Substitutions in a minibinder against a Hymenobacter WG repeat-containing protein

The starting design is a helical minibinder of 67 residues, modelled against a WG repeat-containing protein from Hymenobacter, or possibly one domain of it.

Target sequence: MKALFFSLAASLLAGATSALAQYQPGVYTSSQEYVENSPSQPGAVSDLGAAHPYIEVVHANTYAVHRVPRTHAWGYVNKHGQTFRLVDNKPYKIQPQQNGLVIYSRQRPIQNGRYTQVITEHFYSEGLDGKLRPLTKRALRQPLAMAQ

Starting binder sequence: DEEEDDKEILRLMKRYGGAEFMRIIKQLVRSGEMEQSPEDERRLERLFFQYLREFGSAEEAKEYAAM

This is the structural model for those sequences.
Amino acid sequence: MKALFFSLAASLLAGATSALAQYQPGVYTSSQEYVENSPSQPGAVSDLGAAHPYIEVVHANTYAVHRVPRTHAWGYVNKHGQTFRLVDNKPYKIQPQQNGLVIYSRQRPIQNGRYTQVITEHFYSEGLDGKLRPLTKRALRQPLAMAQ
Amino acid sequence: DEEEDDKEILRLMKRYGGAEFMRIIKQLVRSGEMEQSPEDERRLERLFFQYLREFGSAEEAKEYAAM
Repeated sequence: MKALFFSLAASLLAGATSALAQYQPGVYTSSQEYVENSPSQPGAVSDLGAAHPYIEVVHANTYAVHRVPRTHAWGYVNKHGQTFRLVDNKPYKIQPQQNGLVIYSRQRPIQNGRYTQVITEHFYSEGLDGKLRPLTKRALRQPLAMAQ
Repeated sequence: DEEEDDKEILRLMKRYGGAEFMRIIKQLVRSGEMEQSPEDERRLERLFFQYLREFGSAEEAKEYAAM
């Protein structure tokens, strides 16, 4: 009780600061679980990609392995404290958010001749369950030019 | 296309706060998460000043100047 109210009160009082910091590693089956810092499956998360229909979680104390269908997961927090929302079977990394505006990044490799380069794309949603939209296509993103 | 992006940025500034939106973008650029050309920076700043003229407050202008 007090821990939940304290966490919510801190988020409301902190305002613009990273309100989503310090979330428990695990798989969250709804945004409400994420807001409450209460993952359905706490533990070390393994996301092996879209070809695998599950997210795997190893529980810290029991070492039990649980599999959560990707279609049942809202998202997950990895062992490094990074939060990912699953949208259209793809993980989008959540950045610091403000007043219900959630900012995401997703890295994508592209082949540029003989070289592979990584570009980072940014998205936003209005709320943790909102539709993902590109933040901008031109004004806020610069293509990475690869020199020889 | 650019006009559509500009309208969306202005809408986000109006709904979530113009100074807060600029702070988020500057943080992403400073952290290396986002690249921003000088041209893109100037364009975004023009949009923010347009927002300030139409909807913003003296407090938001002070917050931005301190960034």

The binder's first helix lies against target Tyr124 and Glu126, with Tyr16 reaching the stretch from Asn99 to Leu101. Its second helix meets target Leu101, Leu135 and Gln95, the following loop sits beside Gln95 and His122, and the third helix touches Arg138. Throughout, residues numbered up to 67 are the binder's, and higher numbers are the target's.

All structures and effects on binding are computed, not measured, and rest on how a structure prediction model judges the interface. Each variant is made from the best design so far, called the parent, and compared with it.

1. Against the parent, the variant carrying Asp5Met and Glu33Gln is predicted to lose heavily on binding. In the parent, Asp5 in the first helix only grazes target Lys137, while Glu33 in the loop hydrogen-bonds to Gln95 and, through its backbone, to His122. The variant cannot be placed reliably on the target. Removing an acid may be costly at either position, and both substitutions are dropped.

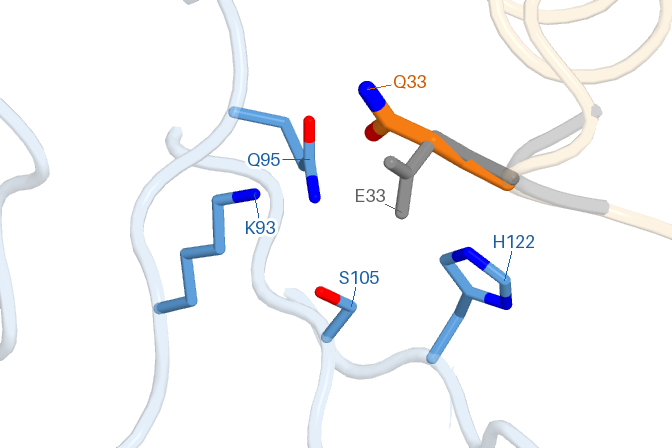
Glu33Gln laid onto the parent's pose near target Lys93, Gln95, Ser105 and His122, with the old side chain gray, the new one orange and target residues blue. Each close-up shows one of several predicted models, with close polar atoms joined by dashes; the text goes by what most predictions agree on, which may be fewer bonds.

2. For Glu2Gln with Ile9Tyr, the prediction is that binding stays about level. The pose shifts, and Gln2 gives up the salt bridge to target Arg138. Tyr9 hydrogen-bonds to the backbone of Leu135, where isoleucine had only brushed Thr136. These changes in the first helix may cancel, or neither may matter much. The parent is kept.

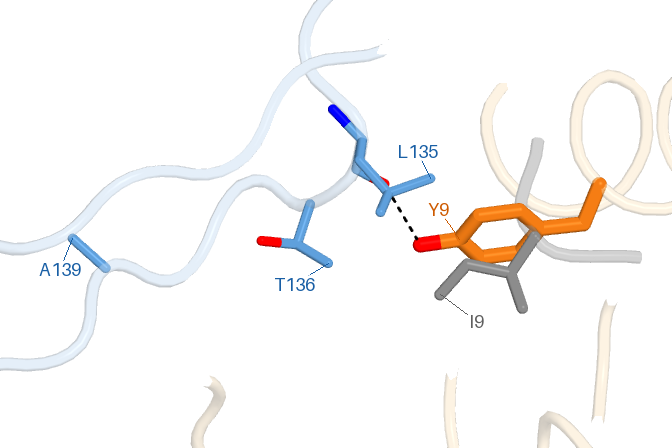
Ile9Tyr beside target Leu135, Thr136 and Ala139.

3. With Asp5Glu and Met34Arg in place, the binder is expected to underperform the parent. Glu5 remains at the fringe of the interface. In the loop, Arg34 packs against target His122 as methionine did and also reaches Thr136, but Phe21 loses contact with Leu101. A long, charged side chain may disturb the neighbouring nonpolar packing. Neither substitution is retained.

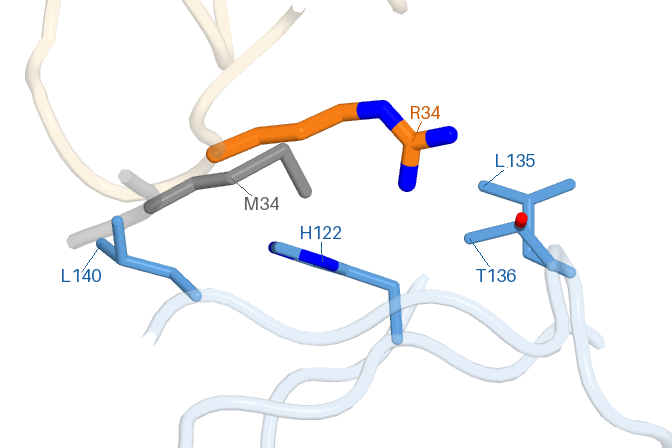
Met34Arg among target His122, Leu135, Thr136 and Leu140.

4. Taken together, Glu20Ala and Arg43Lys move predicted binding downward. Position 20, in the second helix, skims target Gln98 and Asn99 both before and after, and position 43, in the third, loses only a glancing contact with Arg138. Such small differences do not explain the decline. The parent stands.

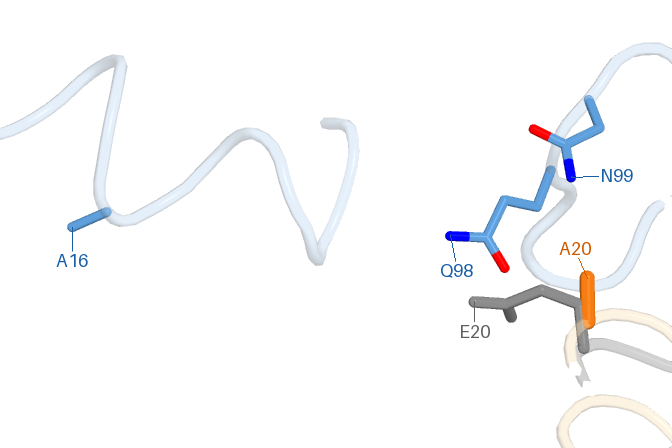
Glu20Ala next to target Gln98 and Asn99.

5. The computed effect of Glu8Gln and Glu33Asp is to weaken binding greatly. The parent's Glu8 packs against target Tyr124 and hydrogen-bonds to it, and Glu33 bonds to Gln95 and His122, whereas the variant finds no dependable pose. Aspartate keeps the charge at position 33 but may lack the reach, though neutralising Glu8 could equally be responsible. The pair is discarded.

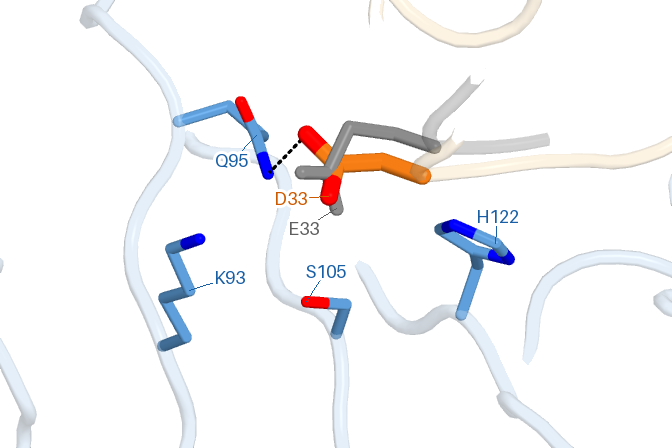
Glu33Asp near target Lys93, Gln95, Ser105 and His122.

6. With Ile24Gln and Ala58Glu, modelled binding comes out stronger than for the parent. In the second helix, Gln24 rests against target Ile103, which isoleucine scarcely reached. The site borders target Gln95 and Gln97, so a flexible side chain with a polar tip plausibly suits it. Position 58, in the fourth helix, stays clear of the target, though an indirect contribution is possible. Arg11 also comes near the like-charged Arg133. This variant becomes the parent.

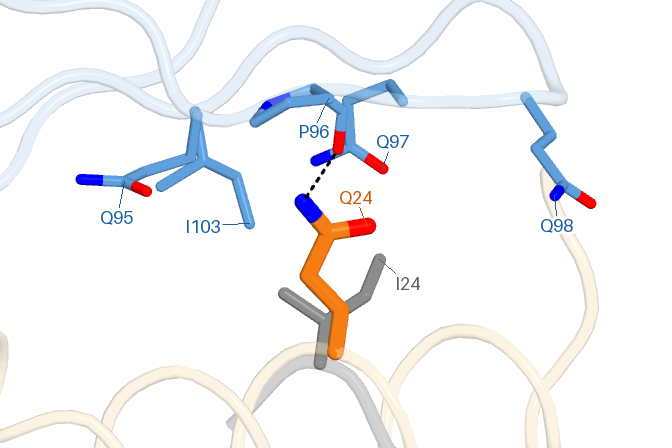
Ile24Gln beside target Gln95, Gln97 and Ile103.

7. Against this parent, Gln24His with Glu33Asn is predicted to lose by a wide margin. In a shifted pose, His24 keeps target Ile103, packs against Gln97 and hydrogen-bonds to the backbone of Pro96. Asn33 retains only the backbone bond to His122, forfeiting the contacts with Gln95 and the salt bridge that Glu33 makes to Lys93 in the parent. The shorter, neutral side chain at 33 is the likelier cause, and the variant is set aside.

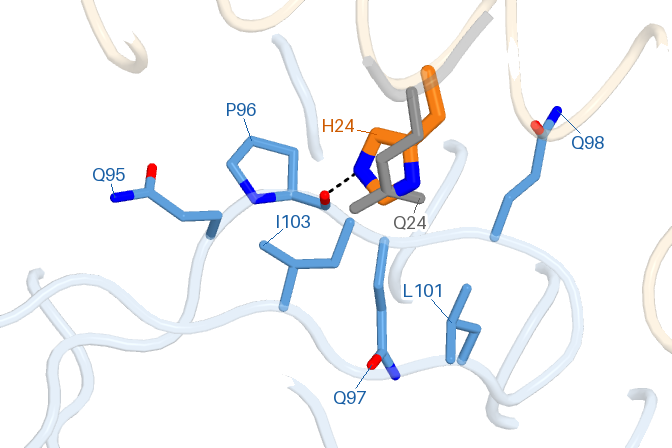
Gln24His among target Pro96, Gln97 and Ile103.

8. For Asp1Gln with Met34Tyr, the prediction is that binding falls. Gln1 loses a faint contact with target Lys137. Tyr34 lies against His122 and Leu140, as methionine does, but Leu28 now also meets His122 and the backbone bond from Glu33 to His122 disappears. The rigid ring may displace the loop. The parent is unchanged.

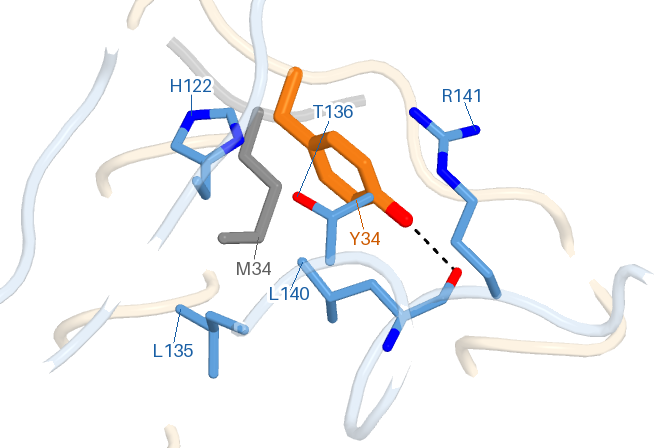
Met34Tyr near target His122 and Leu140.

9. With Tyr16Leu and Met34Tyr in place, the binder is expected to fall far short of the parent. No reliable pose emerges. The parent's Tyr16 packs against target Asn99, Gly100, Leu101 and Glu126, with a hydrogen bond to Glu126 and a backbone bond to Asn99. Because Met34Tyr does less harm in variant 8, losing the ring and hydroxyl at 16 probably adds to the damage. Neither is kept.

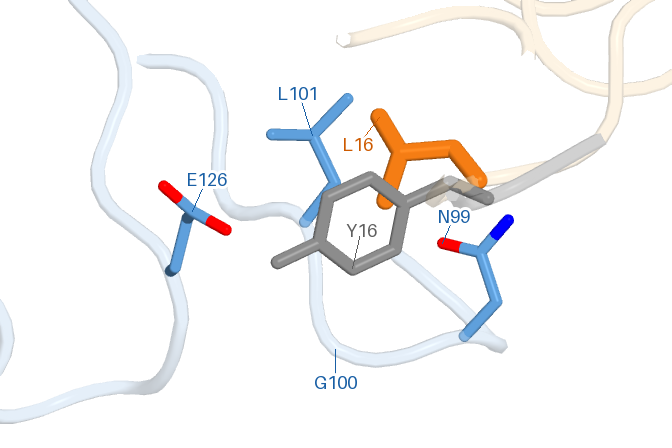
Tyr16Leu laid onto the parent's pose by target Asn99, Gly100, Leu101 and Glu126.

10. Taken together, Tyr16His and Arg43Gln send predicted binding lower. His16 preserves the hydrogen bonds to target Asn99 and Glu126 but no longer packs against Asn99 or Gly100, while Gln43 merely brushes Arg138. The pose shifts and Glu33 loses its salt bridge to Lys93. The smaller ring seems only a partial replacement for tyrosine, and the parent remains.

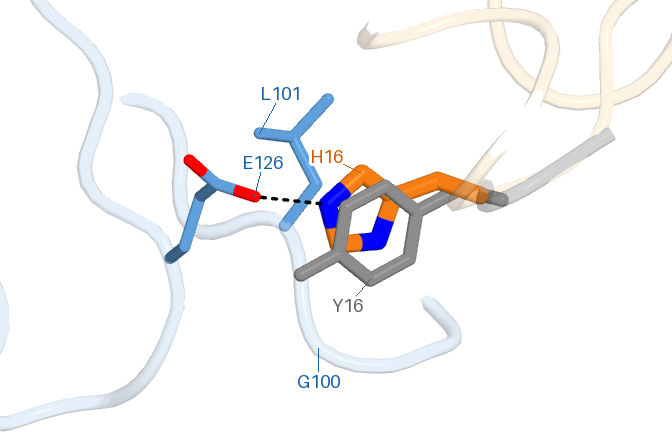
Tyr16His by target Gly100, Leu101 and Glu126, with the old binder laid onto the new pose.

11. The computed effect of Tyr16Phe, Gln24Ile, Ile25Val and Glu35Asp is to weaken binding severely. The variant has no trustworthy placement. Phenylalanine lacks the hydroxyl for bonding to target Glu126, and position 24 reverts to a residue that hardly reached Ile103. Ile25 and Glu35 make only marginal contacts in the parent. The first two changes are thus the natural suspects, but none is isolated, and all are dropped.

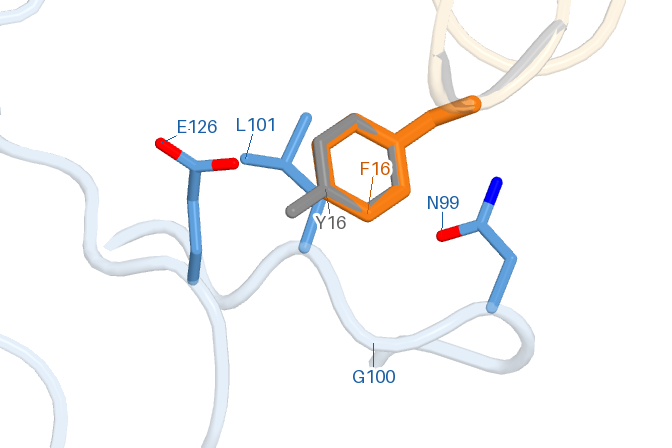
Tyr16Phe laid onto the parent's pose by target Asn99, Gly100, Leu101 and Glu126.

12. With Glu2Asp, Lys14Arg, Arg15Lys and Arg43Glu, modelled binding comes out stronger than for the parent. Positions 2 and 14 stay off the target, and Lys15 preserves the salt bridge to Glu126. Unlike the arginine it replaces, Glu43 engages the target, pairing with Arg138 and packing against Ala139. The pose shifts, bringing Asp5 onto Thr136, Ile9 onto Lys137 and Asp40 onto Ala139. Charge reversal opposite this basic stretch is a plausible explanation, although it is not tested alone. All four substitutions pass into the new parent.

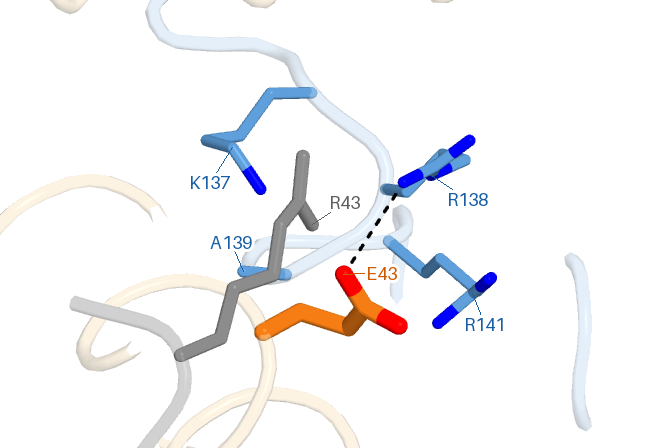
Arg43Glu facing target Lys137, Arg138, Ala139 and Arg141.

13. Against that parent, Asp6Glu with Gln24Leu is predicted to lose badly. Asp6, in the first helix, lightly touches target Lys137 and Gln24 packs against Ile103, but neither replacement holds a steady contact. Leucine may be ill suited to the polar surroundings of position 24, though the longer acid at 6 could share the blame. Both are rejected.

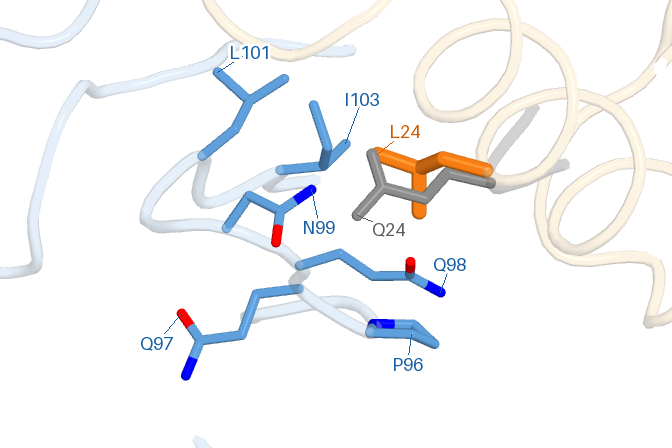
Gln24Leu near target Pro96, Gln97 and Ile103.

14. For Asp2Glu with Gln24Ile, the prediction is that binding drops. Both restore starting residues. Position 2 has no steady contact either way, Ile24 again only grazes target Ile103, and Asp5 ceases to pack against Thr136 and Lys137. The result fits a preference for glutamine at 24, and the parent is retained.

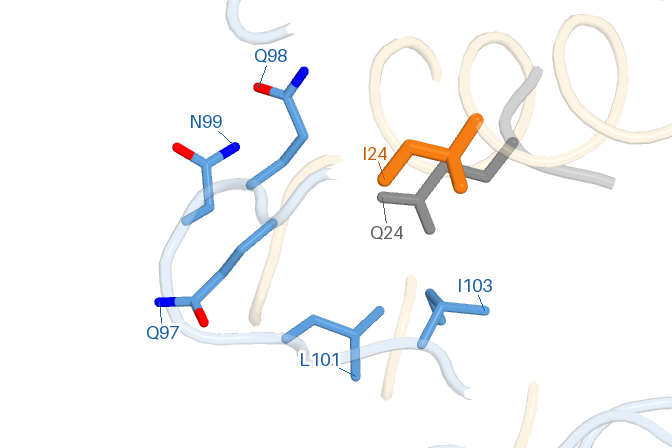
Gln24Ile near target Gln97, Leu101 and Ile103.

15. With Glu20Ala and Gln24Leu in place, the binder is expected to do less well than the parent. Ala20 stays peripheral, by target Gln98 and Asn99, while Leu24 this time packs against Pro96 and Ile103. Nonpolar contact at 24 thus seems insufficient, although Glu20Ala also appears in the weaker variant 4 and may carry its own cost. Neither goes forward.

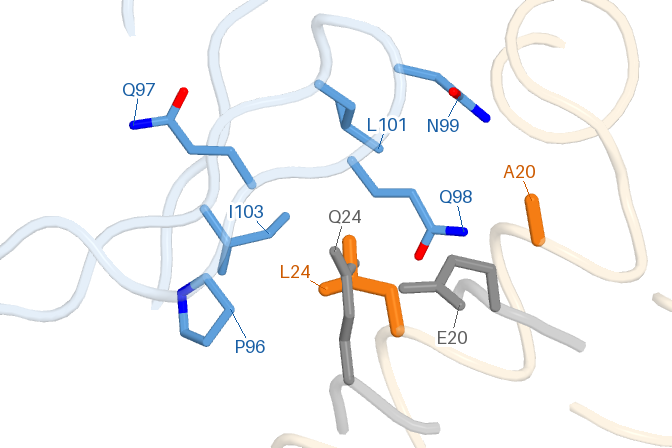
Gln24Leu and Glu20Ala beside target Pro96, Gln98, Asn99 and Ile103.

16. Taken together, Glu43Ile and Leu44Tyr in the third helix turn predicted binding downward. Ile43 packs against target Arg138 but cannot form a salt bridge, and Tyr44 leaves Leu140 to skim Leu135 and Thr136. In the shifted pose Asp2 pairs with Arg138 and Leu28 meets His122, but Arg46 approaches the like-charged Arg138, and Asp5 and Ile9 lose packing. Lost charge and added bulk may both contribute. The parent stays.

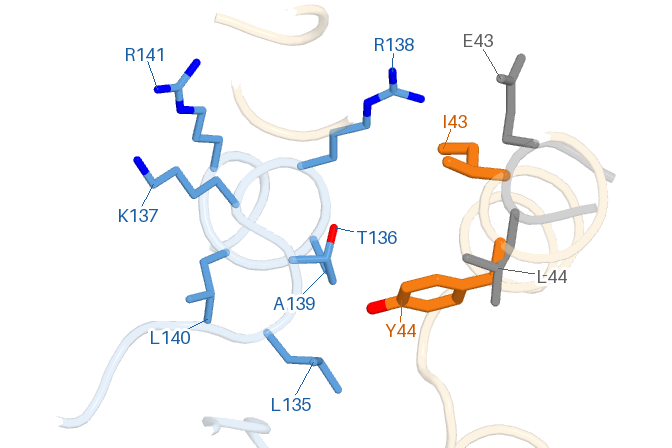
Glu43Ile and Leu44Tyr along the target stretch from Leu135 to Arg141.

17. The computed effect of Leu44Met and Ala65Glu is to strengthen binding. Met44 keeps leucine's contact with target Leu140 and extends to Ala139, suggesting that an unbranched, flexible side chain follows this nonpolar surface more closely. Position 65, in the fourth helix, is away from the interface before and after, although its added charge could play a part. The variant becomes the parent.

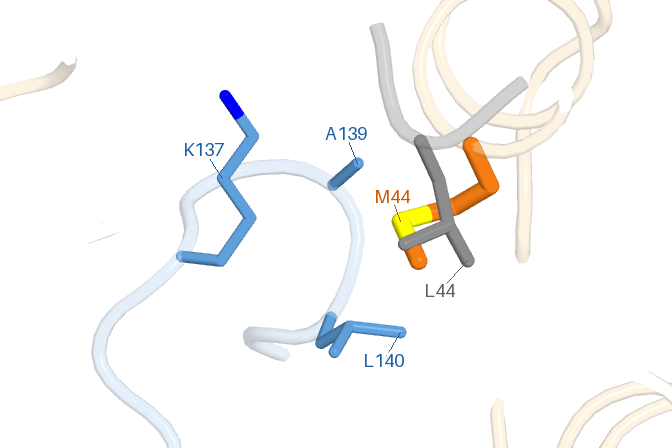
Leu44Met against target Lys137, Ala139 and Leu140.

18. With Asp5Glu, Glu35Asn, Glu39Gln and Arg46Tyr, modelled binding comes out much weaker than for the parent. Glu5 keeps a hydrogen bond to target Thr136 and adds one to the backbone of Lys137, but loses aspartate's packing against both. Positions 35 and 39 make little or no contact, and Tyr46 removes a positive charge from beside Lys137. Elsewhere, Phe21 gains Leu135 and Glu43 pairs with Arg138, but Phe21 and Ile25 leave Leu140, Glu33 stops packing against Gln95, and Glu8 nears the acidic Glu126. The lost packing may account for the fall, and the parent is kept.

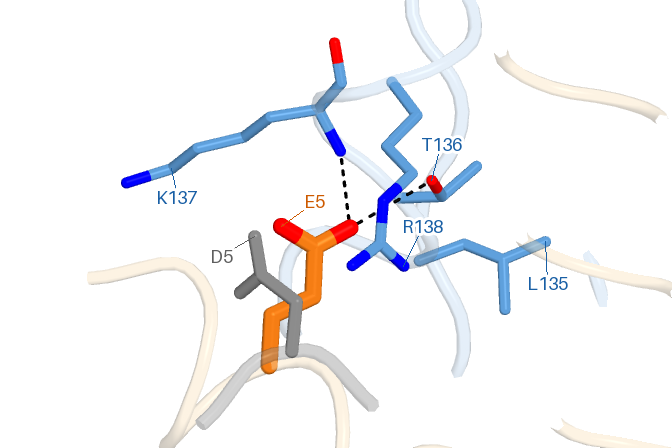
Asp5Glu beside target Leu135, Thr136, Lys137 and Arg138.

The best design overall is variant 17, which has a confidently modelled interface and is predicted to bind far better than the starting design. It carries Glu2Asp, Lys14Arg, Arg15Lys, Ile24Gln, Arg43Glu, Leu44Met, Ala58Glu and Ala65Glu.

Final binder sequence: DDEEDDKEILRLMRKYGGAEFMRQIKQLVRSGEMEQSPEDEREMERLFFQYLREFGSEEEAKEYEAM

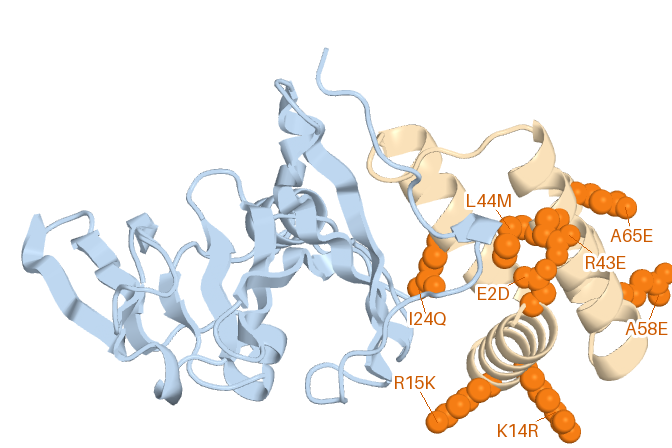
The whole final complex, with the target pale blue, the binder pale orange and side chains that differ from the start shown as orange spheres.

Since no substitution is tested alone, the preferences of this target are inferences. The predictions favor tyrosine at binder position 16, with its ring against target Gly100 and Leu101 and its hydroxyl available to Glu126. They also favor glutamate at 33, long enough and suitably charged to engage Lys93, Gln95 and Ser105 while its backbone bonds to His122. Every variant altering either position is predicted to bind less well. Around target Tyr124 and Glu126, the best design keeps Glu8 and Leu12 on the ring and the basic Arg11 and Lys15 on the acid.

At position 24 the predictions favor glutamine, which in the final model packs against Ile103 and hydrogen-bonds to Gln97. Target Leu140 calls for nonpolar partners, supplied by Phe21, Ile25 and flexible methionines at 34 and 44. The basic stretch at Lys137 and Arg138 appears to suit acids: Asp6 and Glu43 both pair with Lys137 in the final model, and Asp5 bonds to the adjacent Thr136. The changes to avoid, on these predictions, are shortening or neutralising Glu33, replacing Tyr16, making position 24 purely hydrophobic, and putting tyrosine or arginine at 34 or tyrosine at 44.